# Nanobody recognition of a Methylobacterium recombinase protein

The target is a resolvase/invertase-type recombinase catalytic domain-containing protein from Methylobacterium.

Target sequence: MSFIVTARHTARDVSFQRGSMLAALEQALTLVSSGMEGVLIRDSSGRSHTPAEFSRALLDARTGKETARPISRAA

Starting nanobody, numbered sequentially along the chain: QVQLAESGGGLVQPGGSLRLSCSASGGTSLIFFMGWYRQAPGKQRELVASISLVDPGYTNYADSVKGRFTISRDNVEKRVYLEMNNLKPEDTAVYYCNAGAVSADYWGQGTQVTVSS

Predicted starting complex, target first:
């Protein structure tokens, strides 16, 4: 699995690659807490998610609830 | 290490109410949800309610408690509450606080809730 975590800072964009949904969420939340804006997580299909959307999908998976906006996990 | 502290359990009559509380401490910056599970004797542990710490309006409830239980969070601290109303004998169980972090799930020690005449 591969996820690209991106954010925008004043004069530059940053990008990180992570190999799991939990690692991607961790990076995304770290960027938010450091004051970065526009934090997005791009899944393997190229679809972008906000940290809130991403976290809802993870919570749904842990509780057995089906989500309307699944995150692509293709290897 | 995350440590969870639970309180608020006890003995109550059917139709009564209780409020459970759980606080997280010790390296809590990466917790993204908290919630409550319960386990009655001879049964599997089951979800009662959960709330996102990333999106506080996003909650999940077991069907058996919808409309009777409400999970909420403190705006300032990593603390959650479970308001339990119209309690029934089948709600009798040990209630466990749960917190989901990237590294692991964490569990409280459990607090007993007994609903009996």
């Amino acid at each position: 699995m591969s996820f690209i975590v991106t954010a925008r800072h004043t004069a530059r964009d940053v990008s990180f690659q992570r190999g799991s949904m939990l690692a991607a969420l961790e990076q995304a939340l770290t960027l938010v807490s450091s004051g970065m804006e526009g934090v997005l997580i791009r899944d393997s299909s190229g679809r972008s998610h906000t940290p809130a959307e991403f976290s809802r999908a993870l919570l749904d998976a842990r509780t057995g609830k089906e989500t309307a906006r699944p995150i692509s996990r293709a290897a | 290490q995350v440590q969870l502290a639970e309180s608020g359990g006890g003995l109550v009559q059917p139709g009564g109410s209780l409020r459970l509380s759980c606080s997280a401490s010790g390296g809590t910056s990466l917790i993204f949800f908290m919630g409550w599970y319960r386990q009655a004797p001879g049964k599997q542990r089951e979800l009662v309610a959960s709330i996102s710490l990333v999106d506080p309006g996003y909650t999940n409830y077991a069907d058996s408690v919808k409309g009777r239980f409400t999970i909420s969070r403190d705006n300032v601290e990593k603390r959650v509450y479970l308001e339990m109303n119209n309690l029934k004998p089948e709600d009798t169980a040990v209630y466990y606080c749960n917190a989901g972090a990237v590294s692991a799930d964490y569990w409280g020690q459990g607090t007993q809730v007994t609903v009996s005449s």

All structures and outcomes described here are predictions from a structural model, unverified by measurement.

## Trial 1

Predicted binding after p.Leu30Phe + p.Phe33Gln + p.Leu53Ile is weaker than that of the starting design, which remains the incumbent. In the binder's CDR1, Leu30 originally rests against target Glu26 and Phe33 against target Leu59 and Arg62, while Leu53 in CDR2 has no lasting contact. The variant cannot be placed reliably on the target, and the loss cannot be assigned to one substitution.

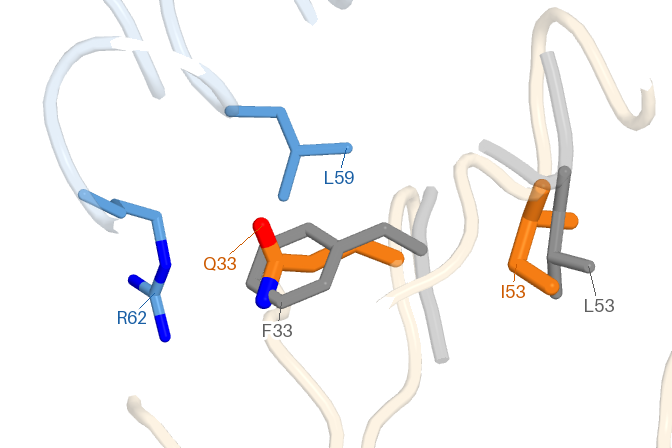
The p.Phe33Gln and p.Leu53Ile sites with target Leu59 and Arg62, showing old side chains in gray, new ones in orange and target residues in blue. Throughout, dashed lines are the polar contacts of just the one model drawn; the text follows the consensus of the predictions, so the two can differ.

## Trial 2

With p.Phe33Gln + p.Ser103Asp + p.Ala104Gly, predicted binding stays put, and the incumbent stands. Binder Gln33 keeps the contact with target Leu59 and hydrogen-bonds to target Arg62, perhaps compensating for the lost ring. Neither CDR3 position engages the target steadily, before or after. Glutamine at 33 is thus tolerable in this combination.

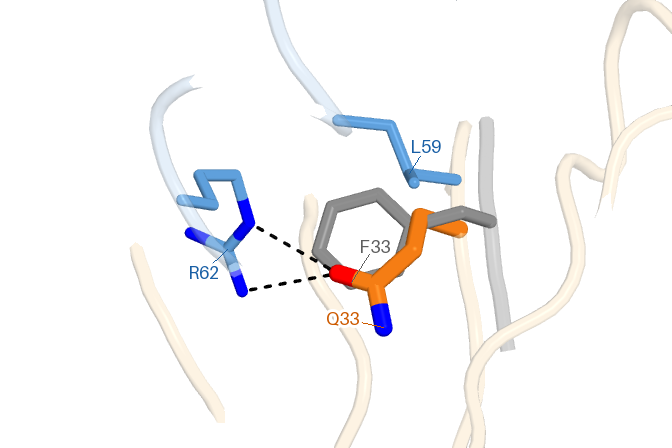
The p.Phe33Gln site with target Leu59 and Arg62.

## Trial 3

The p.Phe32Ile + p.Ser52Phe variant is predicted to be a weaker binder than the incumbent and is set aside. Binder Phe32 in CDR1 normally covers a hydrophobic patch of target Leu22, Leu25 and Leu29, while Ser52 in CDR2 grazes target Ser55 and Leu59. No dependable binding geometry emerges. Poorer coverage of the leucines, crowding at 52, or both could be responsible.

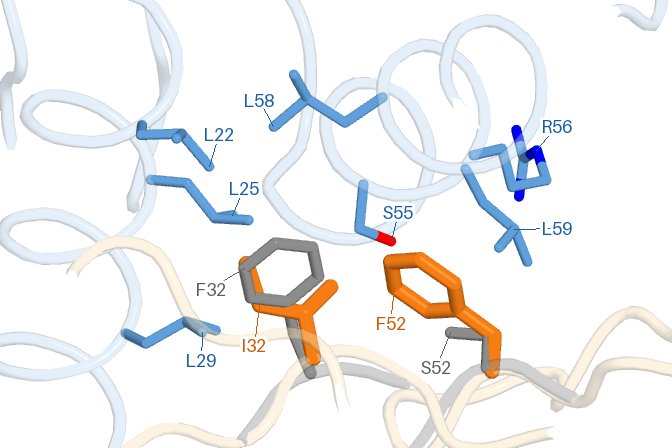
The p.Phe32Ile + p.Ser52Phe variant laid onto the earlier pose, with target Leu22, Leu25, Leu29, Ser55 and Leu59 among the residues drawn.

## Trial 4

The predicted outcome of p.Ser52Thr + p.Val54Ile + p.Ala101Asn for engagement of the target is a loss, so the incumbent stays. Binder Val54 in CDR2 lies against target Leu29 and Ser55, and Ala101 in CDR3 only brushes target Arg62. Threonine adds a branch close to the backbone at 52, which might fit poorly, but the variant's placement is too uncertain to identify a cause.

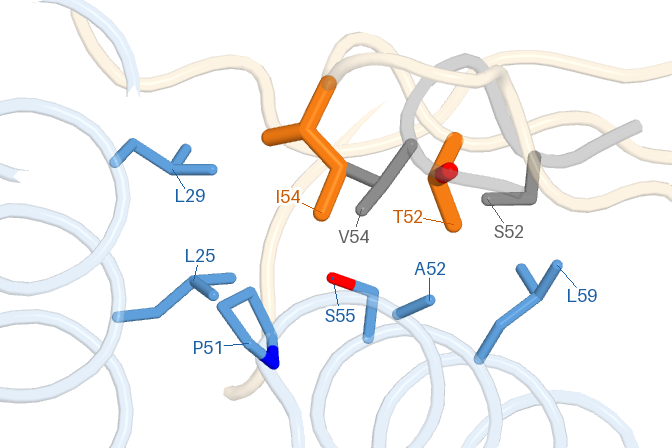
The p.Val54Ile and p.Ser52Thr sites with nearby target residues, including Leu29, Ser55 and Leu59.

## Trial 5

Predicted binding with p.Leu30Arg + p.Ser52Asp improves, and this variant becomes the incumbent. Where binder Leu30 offered target Glu26 only a nonpolar surface, Arg30 forms a salt bridge with it and also lies along target Leu29. Arginine suits such a boundary, having a charged tip on a hydrocarbon stem. Binder Asp52 turns a glancing contact into a hydrogen bond with target Ser55. Either substitution, or both, may supply the gain.

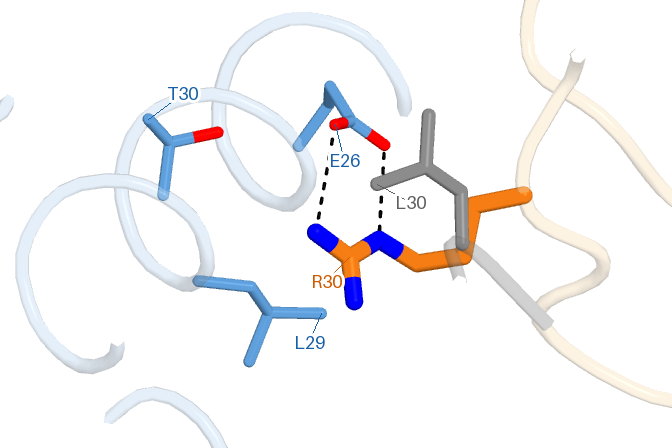
The p.Leu30Arg site with target Glu26, Leu29 and Thr30.

## Trial 6

Binding after p.Thr28Ser + p.Ala104Gly is predicted to be stronger, and both substitutions are carried forward. Neither binder position, in CDR1 and CDR3 respectively, holds a steady contact before or after, so the contacts do not explain the gain. Smaller residues might let the loops settle differently, although Gly104 was also part of the neutral trial 2.

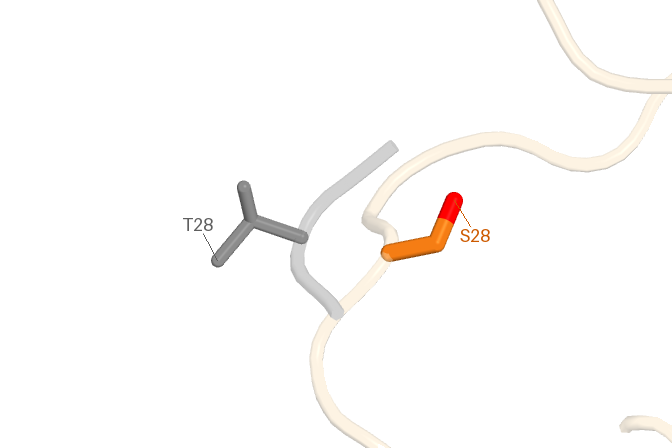
The p.Thr28Ser site, with no target residue close enough to be drawn.

## Trial 7

With p.Asn98Glu, predicted binding goes down, and the incumbent is kept. Binder Asn98 in CDR3 hydrogen-bonds to target Arg62, and Glu98 replaces that bond with a salt bridge. The contacts alone do not account for the loss. Possibly the longer, charged side chain costs more to accommodate and strip of water than the ion pair repays.

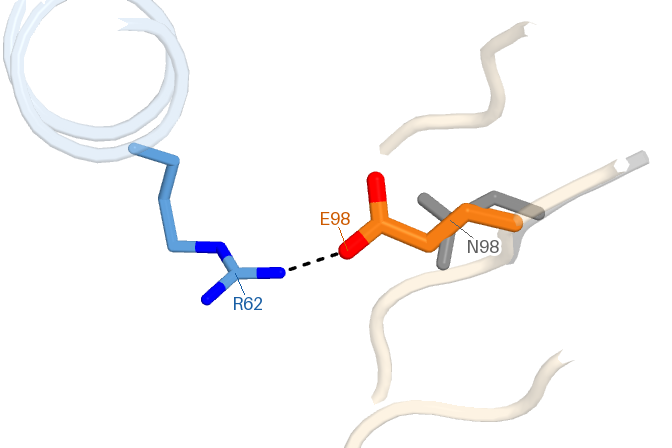
The p.Asn98Glu site with target Arg62.

## Trial 8

The p.Phe33Asn + p.Tyr58Asn variant is predicted to bind far more weakly than the incumbent and is dropped. Binder Phe33 lies against target Leu58, Leu59 and Arg62. Binder Tyr58 in CDR2 spans target Arg56, Leu59 and Asp60, hydrogen-bonding to the aspartate. Short amides probably cannot replace both rings around target Leu59, and the model finds no trustworthy arrangement of the complex.

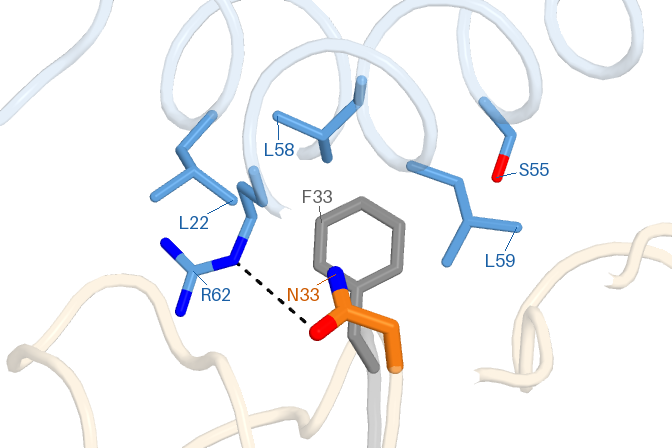
The p.Phe33Asn site with target Leu22, Ser55, Leu58, Leu59 and Arg62.

## Trial 9

For engagement of the target, p.Phe32Leu brings essentially no predicted change, and the incumbent keeps phenylalanine. The binder's ring reaches target Leu22, Leu25, Glu26 and Leu29, whereas Leu32 retains only target Leu25. A sizeable hydrophobic side chain apparently suffices here, even with a narrower footprint.

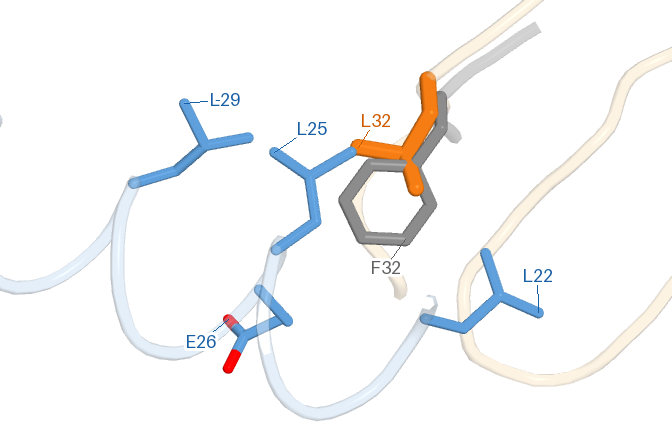
The p.Phe32Leu site with target Leu22, Leu25, Glu26 and Leu29.

## Trial 10

Predicted binding with p.Asp52Tyr + p.Val102Lys worsens sharply, leaving the incumbent in place. Binder Asp52 hydrogen-bonds to target Ser55 and the backbone of target Arg56, while Val102 in CDR3 touches target Leu22 and Glu26. The variant has no well-defined position on the target. As in trial 3, a ring at 52 may be too bulky, though lysine beside the target leucine could also be costly.

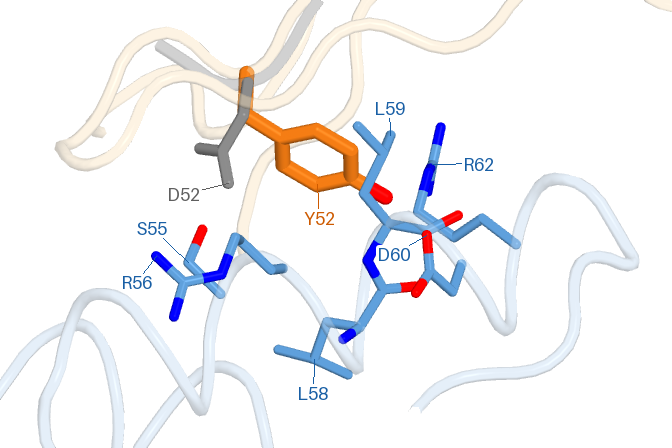
The p.Asp52Tyr site, with the variant laid onto the earlier pose, near target residues including Ser55, Arg56 and Leu59.

## Trial 11

Predicted binding after p.Tyr58Phe is far weaker, so tyrosine stays. The substitution removes only the hydroxyl through which binder Tyr58 bonds to target Asp60. The ring that lay against target Arg56 and Leu59 remains, yet the complex can no longer be modelled with confidence. This isolates the hydroxyl and suggests that its hydrogen bond is an anchor, which may also help explain trial 8.

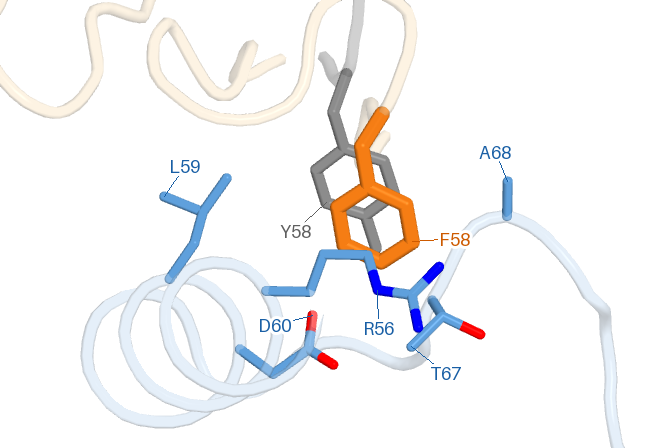
The p.Tyr58Phe site with target Arg56, Leu59, Asp60, Thr67 and Ala68.

## Trial 12

With p.Gly100Ile, predicted binding goes up, giving a new incumbent. Binder Gly100 in CDR3 scarcely meets target Arg62, whereas Ile100 nestles against both that residue and target Leu22. It probably fills space that glycine leaves empty. The gain comes despite loss of the hydrogen bond from binder Asn98 to target Arg62, and the salt bridge from binder Arg30 to target Glu26, which comes and goes between designs, is present.

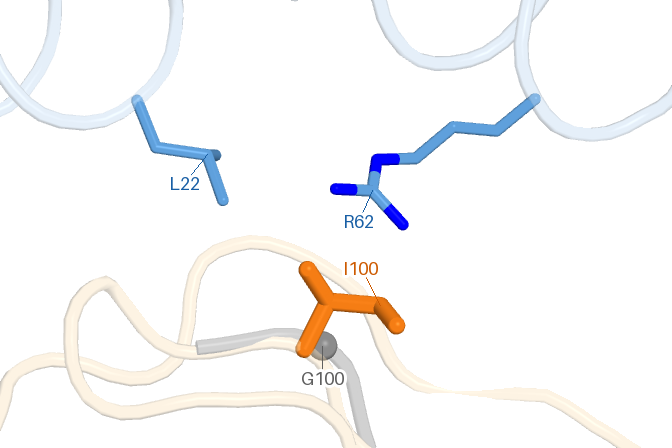
The p.Gly100Ile site with target Leu22 and Arg62.

## Trial 13

The p.Asp55Tyr + p.Thr59Glu variant is about level with the incumbent in predicted binding and is not adopted. Binder Asp55 in CDR2 touches target Ala52 and forms a salt bridge with target Arg56. Tyr55 gives up the bridge and spreads over target Leu29, Pro51, Ala52 and Ser55, so added packing may offset the lost ion pair. Binder position 59 makes no stable contact with either side chain.

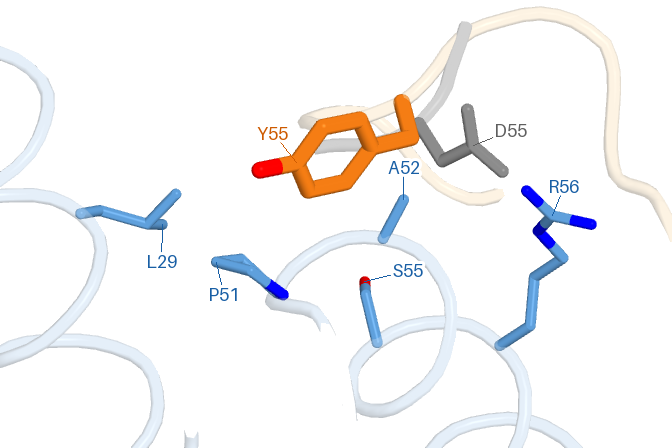
The p.Asp55Tyr site with target Leu29, Pro51, Ala52, Ser55 and Arg56.

## Trial 14

The predicted outcome of p.Phe32Val + p.Tyr58Ser + p.Asp105Glu is a large loss of engagement, and the incumbent holds. The substitutions shrink the binder's cover over the target leucines, remove the tyrosine bonded to target Asp60, and lengthen the CDR3 acid paired with target Arg62. No credible docked structure results. Given trial 11, losing Tyr58 could be enough, so little can be inferred about the other two.

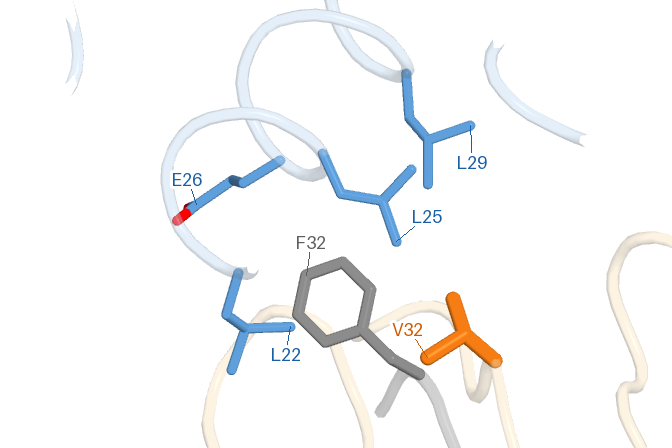
The p.Phe32Val site with target Leu22, Leu25, Glu26 and Leu29.

## Trial 15

Predicted binding with p.Arg30His + p.Phe32Leu worsens, and neither substitution is kept. Binder His30 hydrogen-bonds to target Glu26 but lacks arginine's salt bridge and its contact with target Leu29. Binder Leu32 again retains only target Leu25. Since that substitution was neutral alone in an earlier incumbent, histidine is the likelier cause, although withdrawing both side chains from target Leu29 may compound the loss.

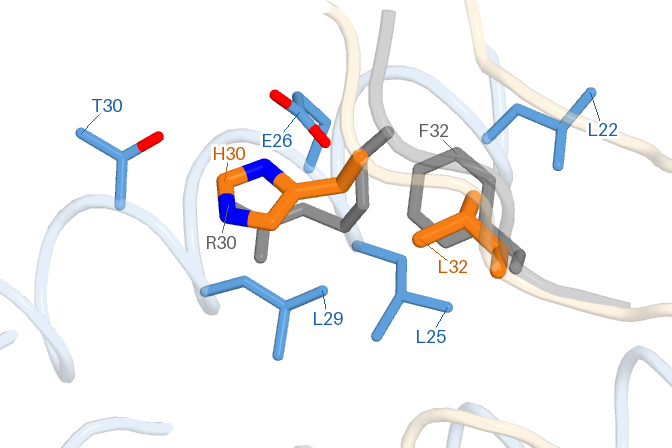
The p.Phe32Leu and p.Arg30His sites with target Leu22, Leu25, Glu26, Leu29 and Thr30.

## Trial 16

Predicted binding after p.Phe33Tyr + p.Ser50Val is about the same, so the incumbent continues. Binder Tyr33 keeps the contacts with target Ser55, Leu58 and Leu59 and adds hydrogen bonding to the serine, including its backbone. Binder Val50 in CDR2 meets target Leu59 more fully than serine does. However, position 33 loses target Arg62 and binder Ile100 loses target Leu22, so gains and losses may cancel.

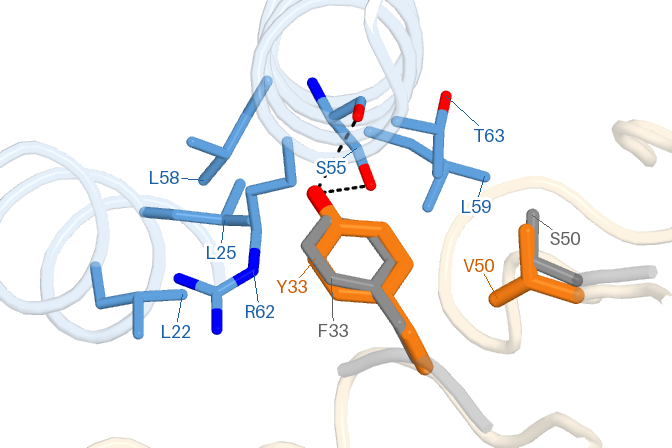
The p.Phe33Tyr and p.Ser50Val sites with target residues including Leu22, Ser55, Leu58, Leu59 and Arg62.

## Trial 17

With p.Asp52Asn + p.Val54Ile + p.Ala101Arg, predicted binding goes up, and all three enter the incumbent. Binder Asn52 preserves the hydrogen bond to target Ser55 without a charge, and Ile54 meets target Leu29 and Ser55 as valine did. Binder Arg101, like the alanine it replaces, only skims target Leu22. These nearly unchanged contacts leave the gain unexplained. Ile54 also featured in the weaker variant of trial 4, so it guarantees nothing by itself.

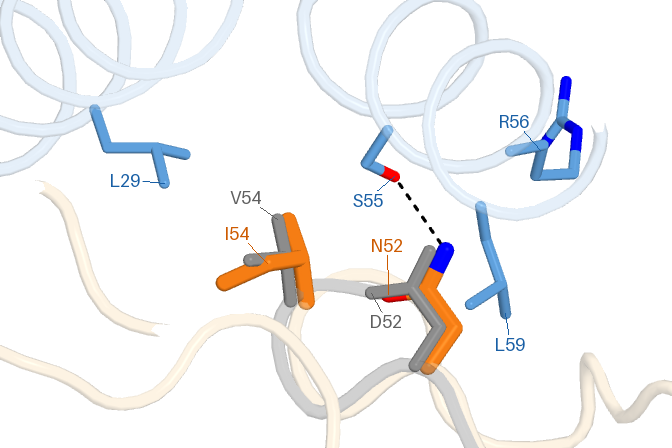
The p.Val54Ile and p.Asp52Asn sites with target Leu29, Ser55, Arg56 and Leu59.

## Trial 18

The p.Phe32Gly + p.Ser50Asn variant is predicted to be a far weaker binder than the incumbent and is discarded. Binder Gly32 all but abandons the target's leucine patch, while Asn50 gains contact with target Leu59. Binder Phe33 and Ile54 now reach target Leu25, and Arg101 takes over the salt bridge to target Glu26 from Arg30. The binder's framework Leu47 also loses target Thr63. Removing the large hydrophobic side chain at 32 plausibly drives this rearrangement, though Asn50 may contribute.

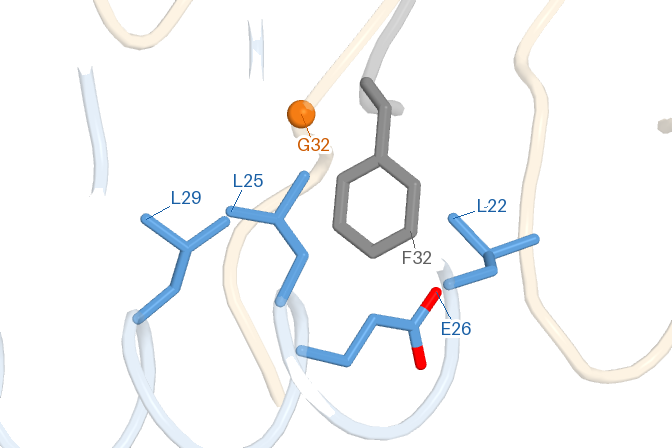
The p.Phe32Gly site with target Leu22, Leu25, Glu26 and Leu29.

## The resulting design

The best design is that of trial 17, with a confidently modelled interface and predicted binding far stronger than at the start. It carries p.Thr28Ser + p.Leu30Arg + p.Ser52Asn + p.Val54Ile + p.Gly100Ile + p.Ala101Arg + p.Ala104Gly.

Final sequence: QVQLAESGGGLVQPGGSLRLSCSASGGSSRIFFMGWYRQAPGKQRELVASINLIDPGYTNYADSVKGRFTISRDNVEKRVYLEMNNLKPEDTAVYYCNAIRVSGDYWGQGTQVTVSS

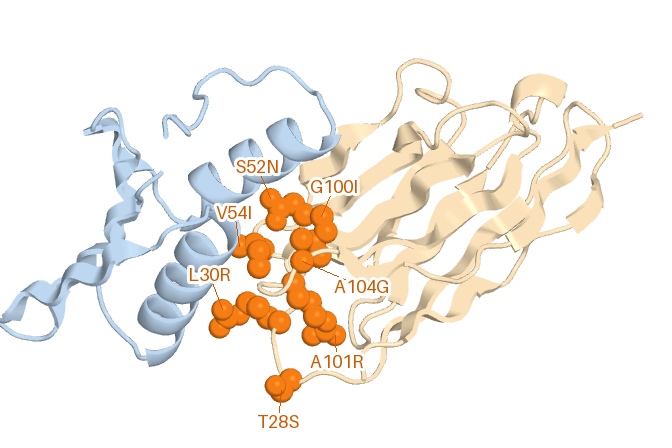
The whole final complex, with the target in pale blue, the binder in pale orange and side chains that differ from the start as orange spheres.

## What this target wants from a binder

The predictions favor hydrophobic coverage of the target's helical leucines, bordered by well-placed polar partners. Binder position 32 calls for a substantial nonpolar side chain, phenylalanine or leucine, over the patch around target Leu25. Ile100 fills the space by target Leu22 and Arg62, and isoleucine or valine at 54 covers target Leu29. Binder Phe33 lies over target Leu58 and Leu59, with tyrosine and glutamine tolerated in the combinations tried.

Among polar contacts, the clearest preference is for binder Tyr58, with its hydroxyl bonded to target Asp60. The predictions also favor arginine at 30 facing target Glu26, and asparagine or aspartate at 52 facing target Ser55. Binder Asp55 pairs with target Arg56, though tyrosine appears able to stand in. Binder Asp105 pairs with target Arg62, and framework Leu47 and Asn60 meet target Thr63, but none of these is tested alone.

The predictions argue against replacing binder Tyr58, even with phenylalanine, and against glutamate at 98 despite its salt bridge. On the less direct evidence of combined substitutions, they also disfavor aromatic rings at 52, histidine at 30 and glycine at 32.